Client: The target is a winged helix-turn-helix transcriptional regulator from Cohaesibacter.

Target sequence: MSNVDKVMSALSKRVRRDVMRLLADGGEHRLFELMDKLDIPQSNMSRHLKKLKLAGLVQDERDGQSVRFRISSALGKKEVTFLKAVLALSENHSGGKE

Starting nanobody: EVQLLESGGGLVQPGGSLRLSCAASGRTSIISSMGWFRQAPGKGREFVATIGWNSGRTYYGDSVKGRFTISRDNSKNTAYLQMNSLRAEDTAVYYCAALIIFLDQYDSPEGYDYWGQGTQVTVSS

Modelled complex:
Amino acid sequence: MSNVDKVMSALSKRVRRDVMRLLADGGEHRLFELMDKLDIPQSNMSRHLKKLKLAGLVQDERDGQSVRFRISSALGKKEVTFLKAVLALSENHSGGKE
Amino acid sequence: EVQLLESGGGLVQPGGSLRLSCAASGRTSIISSMGWFRQAPGKGREFVATIGWNSGRTYYGDSVKGRFTISRDNSKNTAYLQMNSLRAEDTAVYYCAALIIFLDQYDSPEGYDYWGQGTQVTVSS
Repeated sequence: MSNVDKVMSALSKRVRRDVMRLLADGGEHRLFELMDKLDIPQSNMSRHLKKLKLAGLVQDERDGQSVRFRISSALGKKEVTFLKAVLALSENHSGGKE
Repeated sequence: EVQLLESGGGLVQPGGSLRLSCAASGRTSIISSMGWFRQAPGKGREFVATIGWNSGRTYYGDSVKGRFTISRDNSKNTAYLQMNSLRAEDTAVYYCAALIIFLDQYDSPEGYDYWGQGTQVTVSS
């Protein structure tokens, strides 16, 4: 169960909210895919994913020699509801395209 | 805010076909999936089908598998439900529904974030 302070801190940066929006499809995404879609370097993306993982929002899955990322299956209903609201607010303010 | 508008309902004979559409408007980029539930009089909402918006992955309720096909056109923000081999028990109000976050509970109406007004499908001779 994630600490509320960790969750709020993890979602305070636009890039991490954009990562969560990409993962909202319920699928598994490789690091390169996320890097390419958000146009950020590997070291930056890895740091953001680590913060999201420490907050309990993201988990990784080993697929042979590669790692895939997804929204954590351990999120409770309150955390999912909060994440939905955060993404909806961010999309409204950002103009919601790509 | 997201608005969902269904169309394509109507009266059809058993064995016939019907195609439902659900057009999304507003802040549609937050939608991760769109799907359909149906409700017959006096019953709860039954899962019909859903499609992942980016992945294209489809999921169907057991009672419609093999007869119904869900698809989407992302450029039009529209999902389609092709209903073939219709039966009397398919008679219901069909509701379009959308998710912000697609998780394992895609077949539960309580998890859906946006709902259309419903369109009546009646299968009768």

All structures and binding effects here are computed, and none has been checked by experiment.

The first variant combines N54G, F102W and L103S, numbering sequentially along each chain. In the binder, CDR2's N54 grazes target D25. In CDR3, F102 lies against target D25 and G26, with a backbone hydrogen bond to A24, while binder L103 touches target V80. What happens?

Consultant: The combination is predicted to be strongly deleterious, so the starting design remains the template. No reliable binding pose emerges, and no single substitution can be blamed.

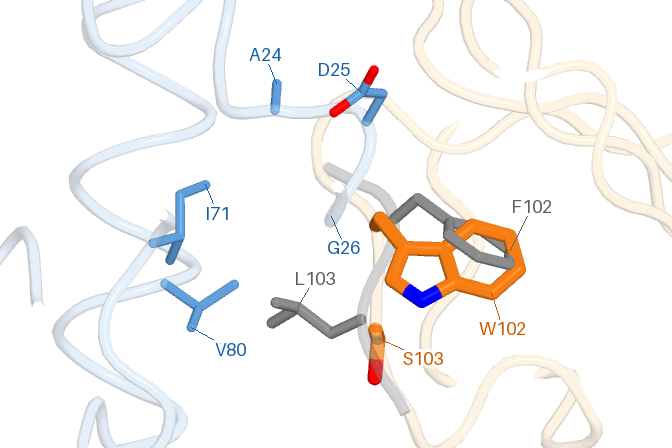
F102W and L103S near target A24, D25, G26 and V80, with old side chains gray, new ones orange and target residues blue. In every panel, a dashed line is a polar contact in that particular model; the text goes by what most predictions agree on, which may be fewer bonds.

Client: What about F102V alone, replacing the ring beside target D25 and G26?

Consultant: It is predicted to be neutral. Valine keeps both contacts and the backbone bond to target A24, suggesting that the ring is dispensable.

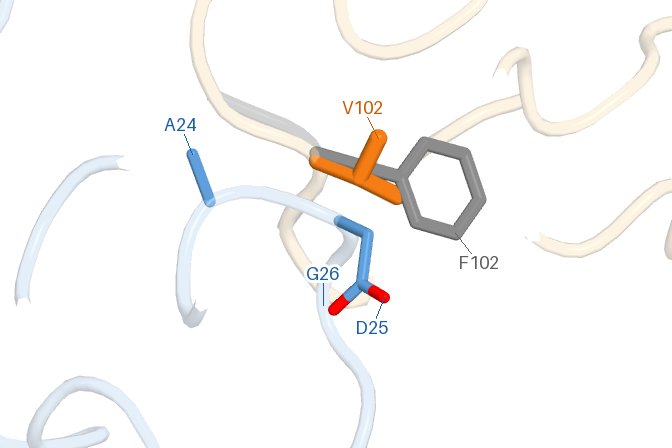
F102V beside target A24, D25 and G26.

Client: And F102E, at the same spot?

Consultant: That is predicted to be deleterious, with no dependable pose. Glutamate would bring a negative charge near target D25, so repulsion is a plausible cause.

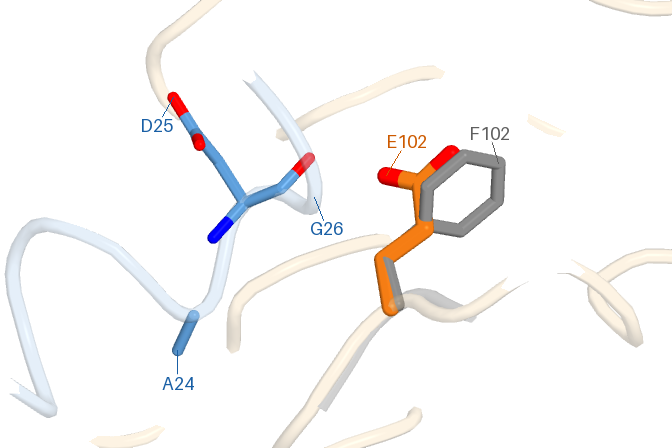
F102E beside target A24, D25 and G26.

Client: In CDR3, D113 forms a salt bridge with target K84. What does D113G do?

Consultant: The predicted effect is strongly deleterious, and the binder's placement becomes uncertain. Glycine cannot pair with lysine and may also loosen the loop.

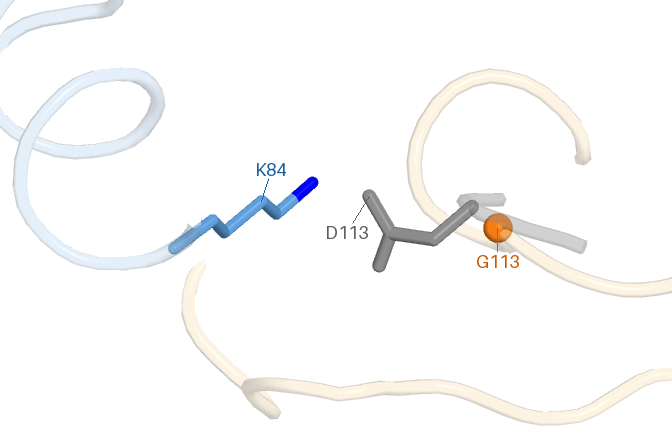
D113G with target K84.

Client: I101, also in CDR3, nestles against target L83, K84 and L87. How does I101F fare?

Consultant: It is predicted to be neutral. The pose shifts, and the ring additionally reaches target A24, I71 and V80. Other binder residues gain contacts with target L22 and D25, but binder I30 loses target A88, so gains and costs may cancel.

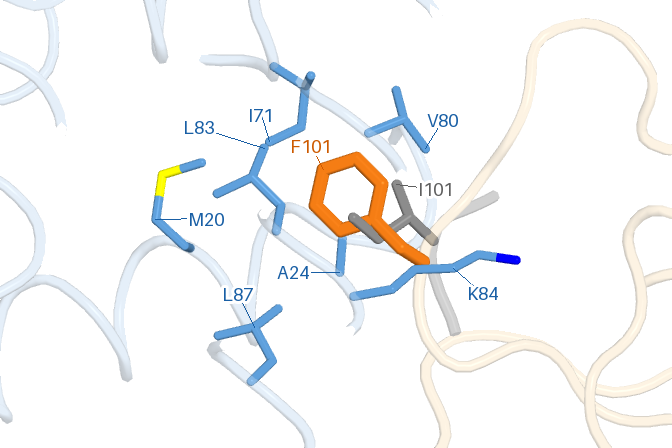
I101F among target A24, I71, V80, L83, K84 and L87.

Client: Next come W53R, N54H and I101V. In CDR2, W53 has no stable contact and N54 grazes target D25; binder I101 meets target L83, K84 and L87.

Consultant: Together they are predicted to be beneficial, and this becomes the template. In a shifted pose, V101 touches target V80, L83 and K84, while R53 brushes target D25. H54 rests on target L22 and makes backbone-mediated hydrogen bonds with target D25 and K37. Binder S32 and S55 also gain contacts with that aspartate. Closer CDR2 engagement may explain the gain, though no substitution is isolated.

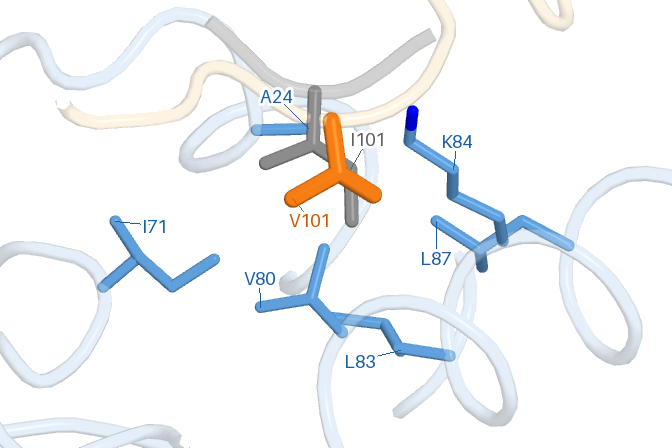
I101V among target V80, L83, K84 and L87.

Client: R57 in CDR2 only skims target G26 and E28. What about R57Y?

Consultant: The prediction is neutral, so arginine stays. Tyrosine settles against target G27, apparently adding little.

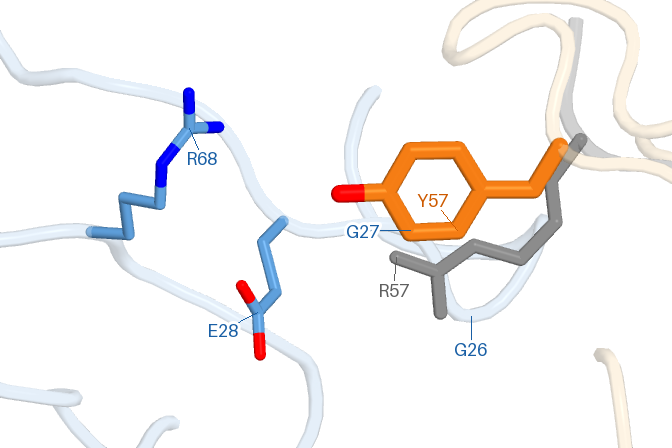
R57Y near target G26, G27 and E28.

Client: And S29T in CDR1, where serine just reaches target R21 and N92?

Consultant: This too is predicted to be neutral. Threonine only brushes target R21 and E91, probably being too short to bury much surface.

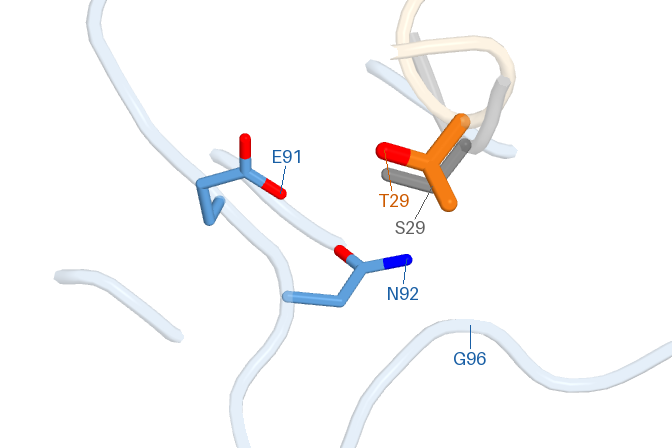
S29T near target E91 and N92.

Client: How about R27E, S55G and L103G? CDR1's R27 hydrogen-bonds to the backbone of target A88, binder S55 bonds to target D25, and binder L103 touches target V80.

Consultant: This variant is predicted to be deleterious. All three positions lose their stable contacts, and binder H54 leaves target L22. Any of these losses could contribute.

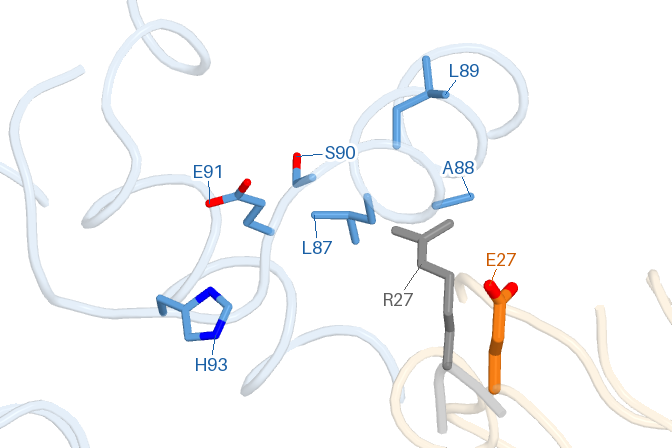
R27E near target A88, S90 and E91.

Client: I100 in CDR3 leans on target K84 and L87. What does I100M change?

Consultant: Its predicted effect is neutral, and isoleucine stays. Methionine keeps only target K84, so the other contact seems dispensable here.

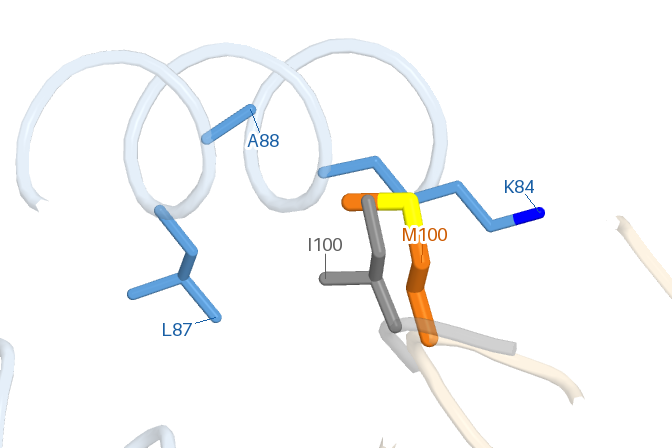
I100M beside target K84, L87 and A88.

Client: What if S29F replaces the serine skimming target R21 and N92?

Consultant: That is predicted to be beneficial and joins the template. Phenylalanine lies against target R21, E91 and N92. Its broad ring probably spans a gap that serine and threonine leave open; even charged side chains offer carbon surfaces for packing.

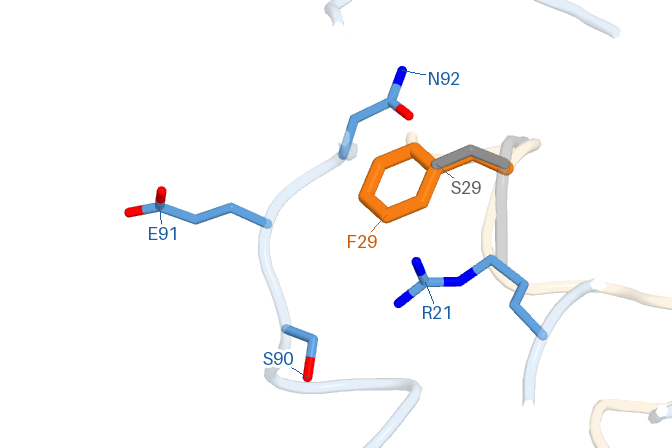
S29F among target R21, E91 and N92.

Client: Now take I30T, G52E and D113E. CDR1's I30 touches target A88, CDR2's G52 grazes target D25, and binder D113 pairs with target K84.

Consultant: The set is predicted to be strongly deleterious and yields no trustworthy pose. Crowding and repulsion near target D25, altered salt-bridge geometry or lost nonpolar contact could each matter, but they cannot be separated.

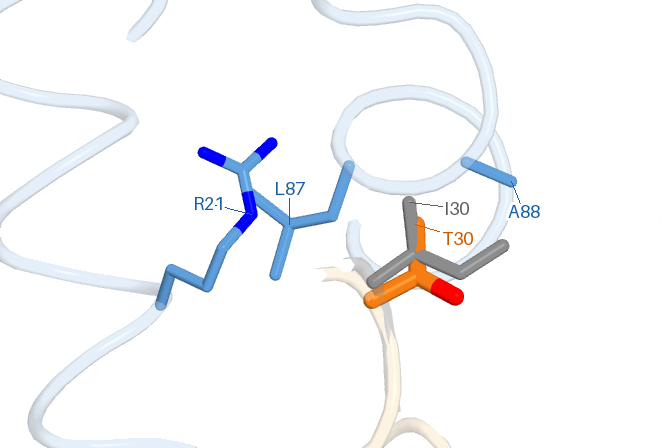
I30T, laid onto the template's pose, near target R21, L87 and A88.

Client: How does F102W fare by itself, where phenylalanine meets target A24, D25 and G26?

Consultant: Neutral is the prediction. Tryptophan preserves the backbone bond and the same contacts, so extra bulk seems tolerated but unrewarded.

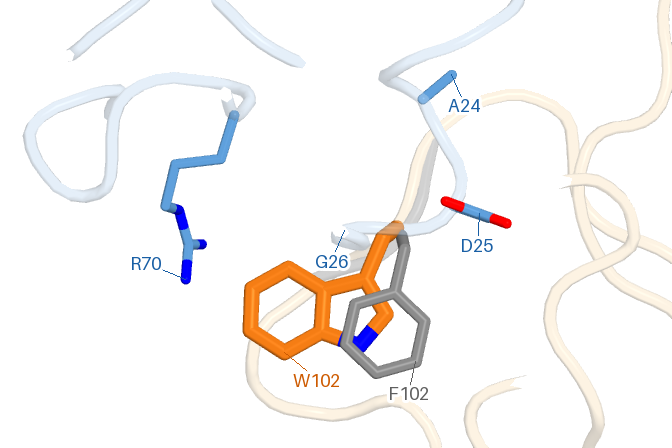
F102W beside target A24, D25 and G26.

Client: And F29V, replacing the ring against target R21, E91 and N92?

Consultant: It is predicted to be deleterious. Valine retains only a glancing contact with target R21. Binder R27 also loses a bond to target S90's backbone, and binder I100 loses target L87. Hydrophobicity without reach appears insufficient here.

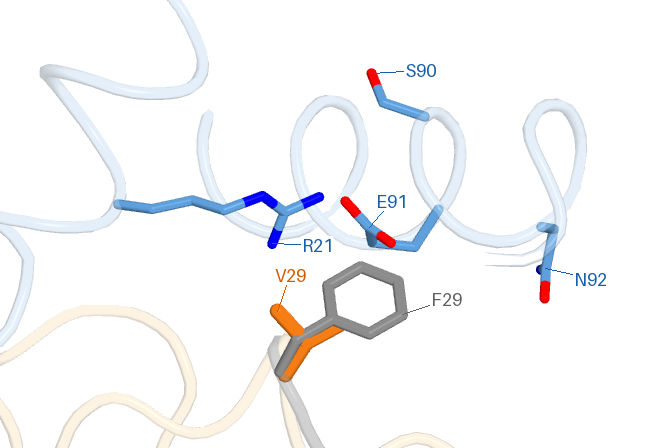
F29V among target R21, S90, E91 and N92.

Client: S32 in CDR1 sits against target A24 and D25, hydrogen-bonding to the alanine's backbone. What about S32D?

Consultant: A strongly deleterious effect is predicted, with no settled pose. Aspartate lacks serine's hydroxyl donor and would probably repel target D25.

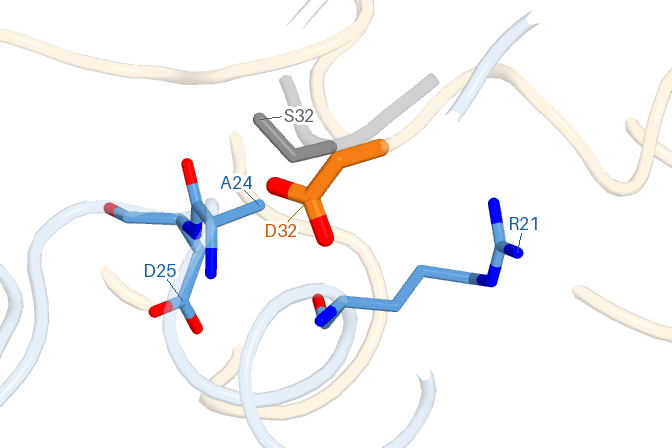
S32D near target R21, A24 and D25.

Client: Binder V101 contacts target V80, L83 and K84. What does V101E do?

Consultant: It is also predicted to be strongly deleterious, leaving the pose unresolved. Burying a charge in this largely nonpolar patch likely costs more than target K84 could repay.

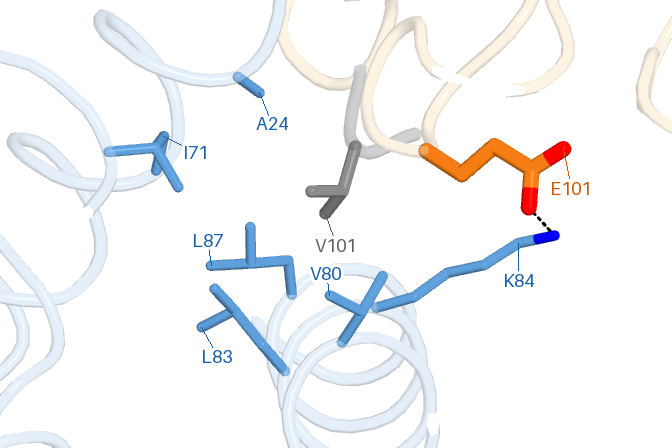
V101E among target V80, L83 and K84.

Client: What about F102L, exchanging the ring on target D25 and G26 for leucine?

Consultant: This substitution is predicted to be beneficial and enters the template. Leucine keeps the backbone bond to target A24 and rests on target D25. The contacts do not explain its advantage.

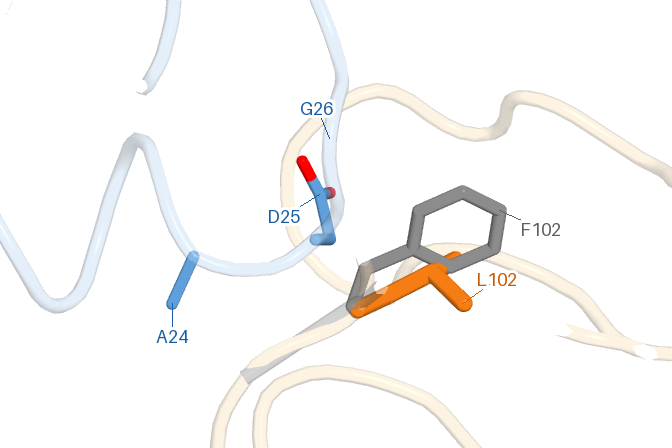
F102L beside target A24, D25 and G26.

Client: Consider I30L, S55D and L102H. Binder I30 touches target A88, binder S55 hydrogen-bonds to target D25, and binder L102 meets target A24 and D25.

Consultant: The trio is predicted to be strongly deleterious. L30 and H102 keep their predecessors' contacts, and binder H54 gains one with target D25. D55 retains a backbone bond and touches target G27, but places its negative charge beside target D25. Repulsion is a likely contributor, though it is not isolated.

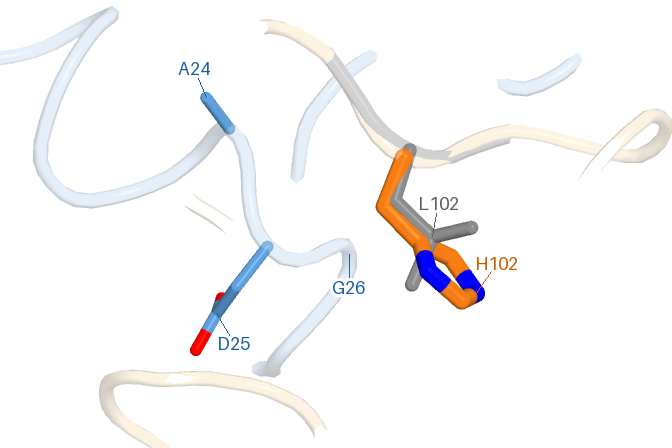
L102H beside target A24, D25 and G26.

Client: Binder L103 lies against target I71 and V80. How does L103S fare alone?

Consultant: It is predicted to be beneficial and is kept. Serine touches only target V80, so the contacts offer no clear explanation. The same substitution appeared in the first variant, showing why a combination's outcome cannot be assigned to each member.

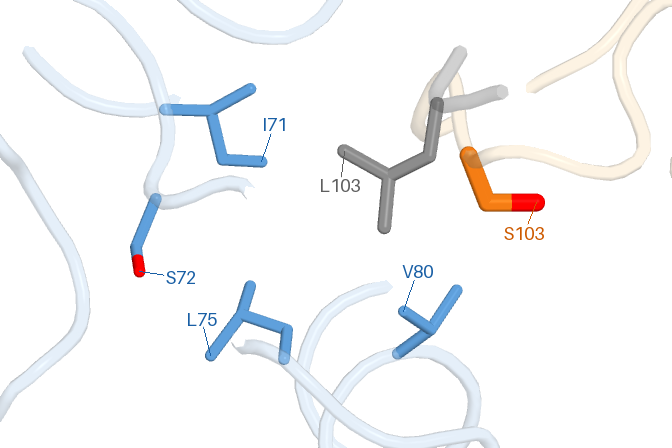
L103S near target I71 and V80.

Client: Which design is best overall?

Consultant: The one carrying S29F, W53R, N54H, I101V, F102L and L103S. Together these are predicted to be strongly beneficial relative to the start, with a confidently modeled interface.

Final sequence: EVQLLESGGGLVQPGGSLRLSCAASGRTFIISSMGWFRQAPGKGREFVATIGRHSGRTYYGDSVKGRFTISRDNSKNTAYLQMNSLRAEDTAVYYCAALIVLSDQYDSPEGYDYWGQGTQVTVSS

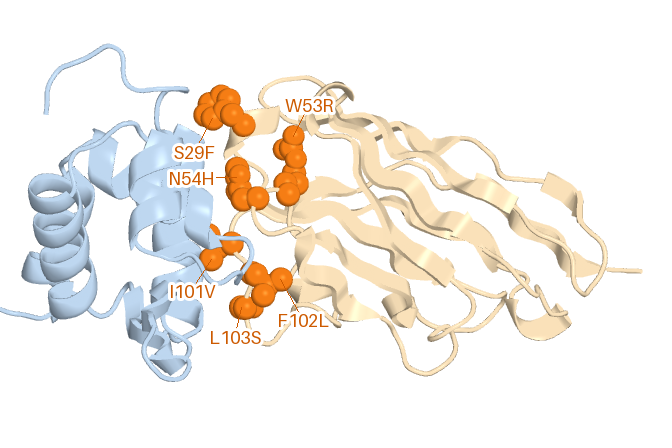
The whole final complex, with the target pale blue, the binder pale orange and substituted side chains as orange spheres.

Client: What does this target want from a binder?

Consultant: The predictions favor hydrogen bonds around target A24 and D25, supplied by small hydroxyl residues at binder 32 and 55, the CDR2 stretch containing R53 and H54, and the backbone of binder 102. Leucine does best at 102, though other hydrophobic sizes are tolerated.

Along the target helix bearing V80 to A88, they favor nonpolar side chains at binder 100 and 101, and aspartate at 113 to pair with target K84. In CDR1, phenylalanine is preferred at 29, while R27 bonds to the target backbone. Serine is favored over leucine at binder 103.

They argue against removing the salt bridge, shrinking the ring at 29, burying a charge at 101, or placing acids near target D25, at binder 32, 102 and probably 55.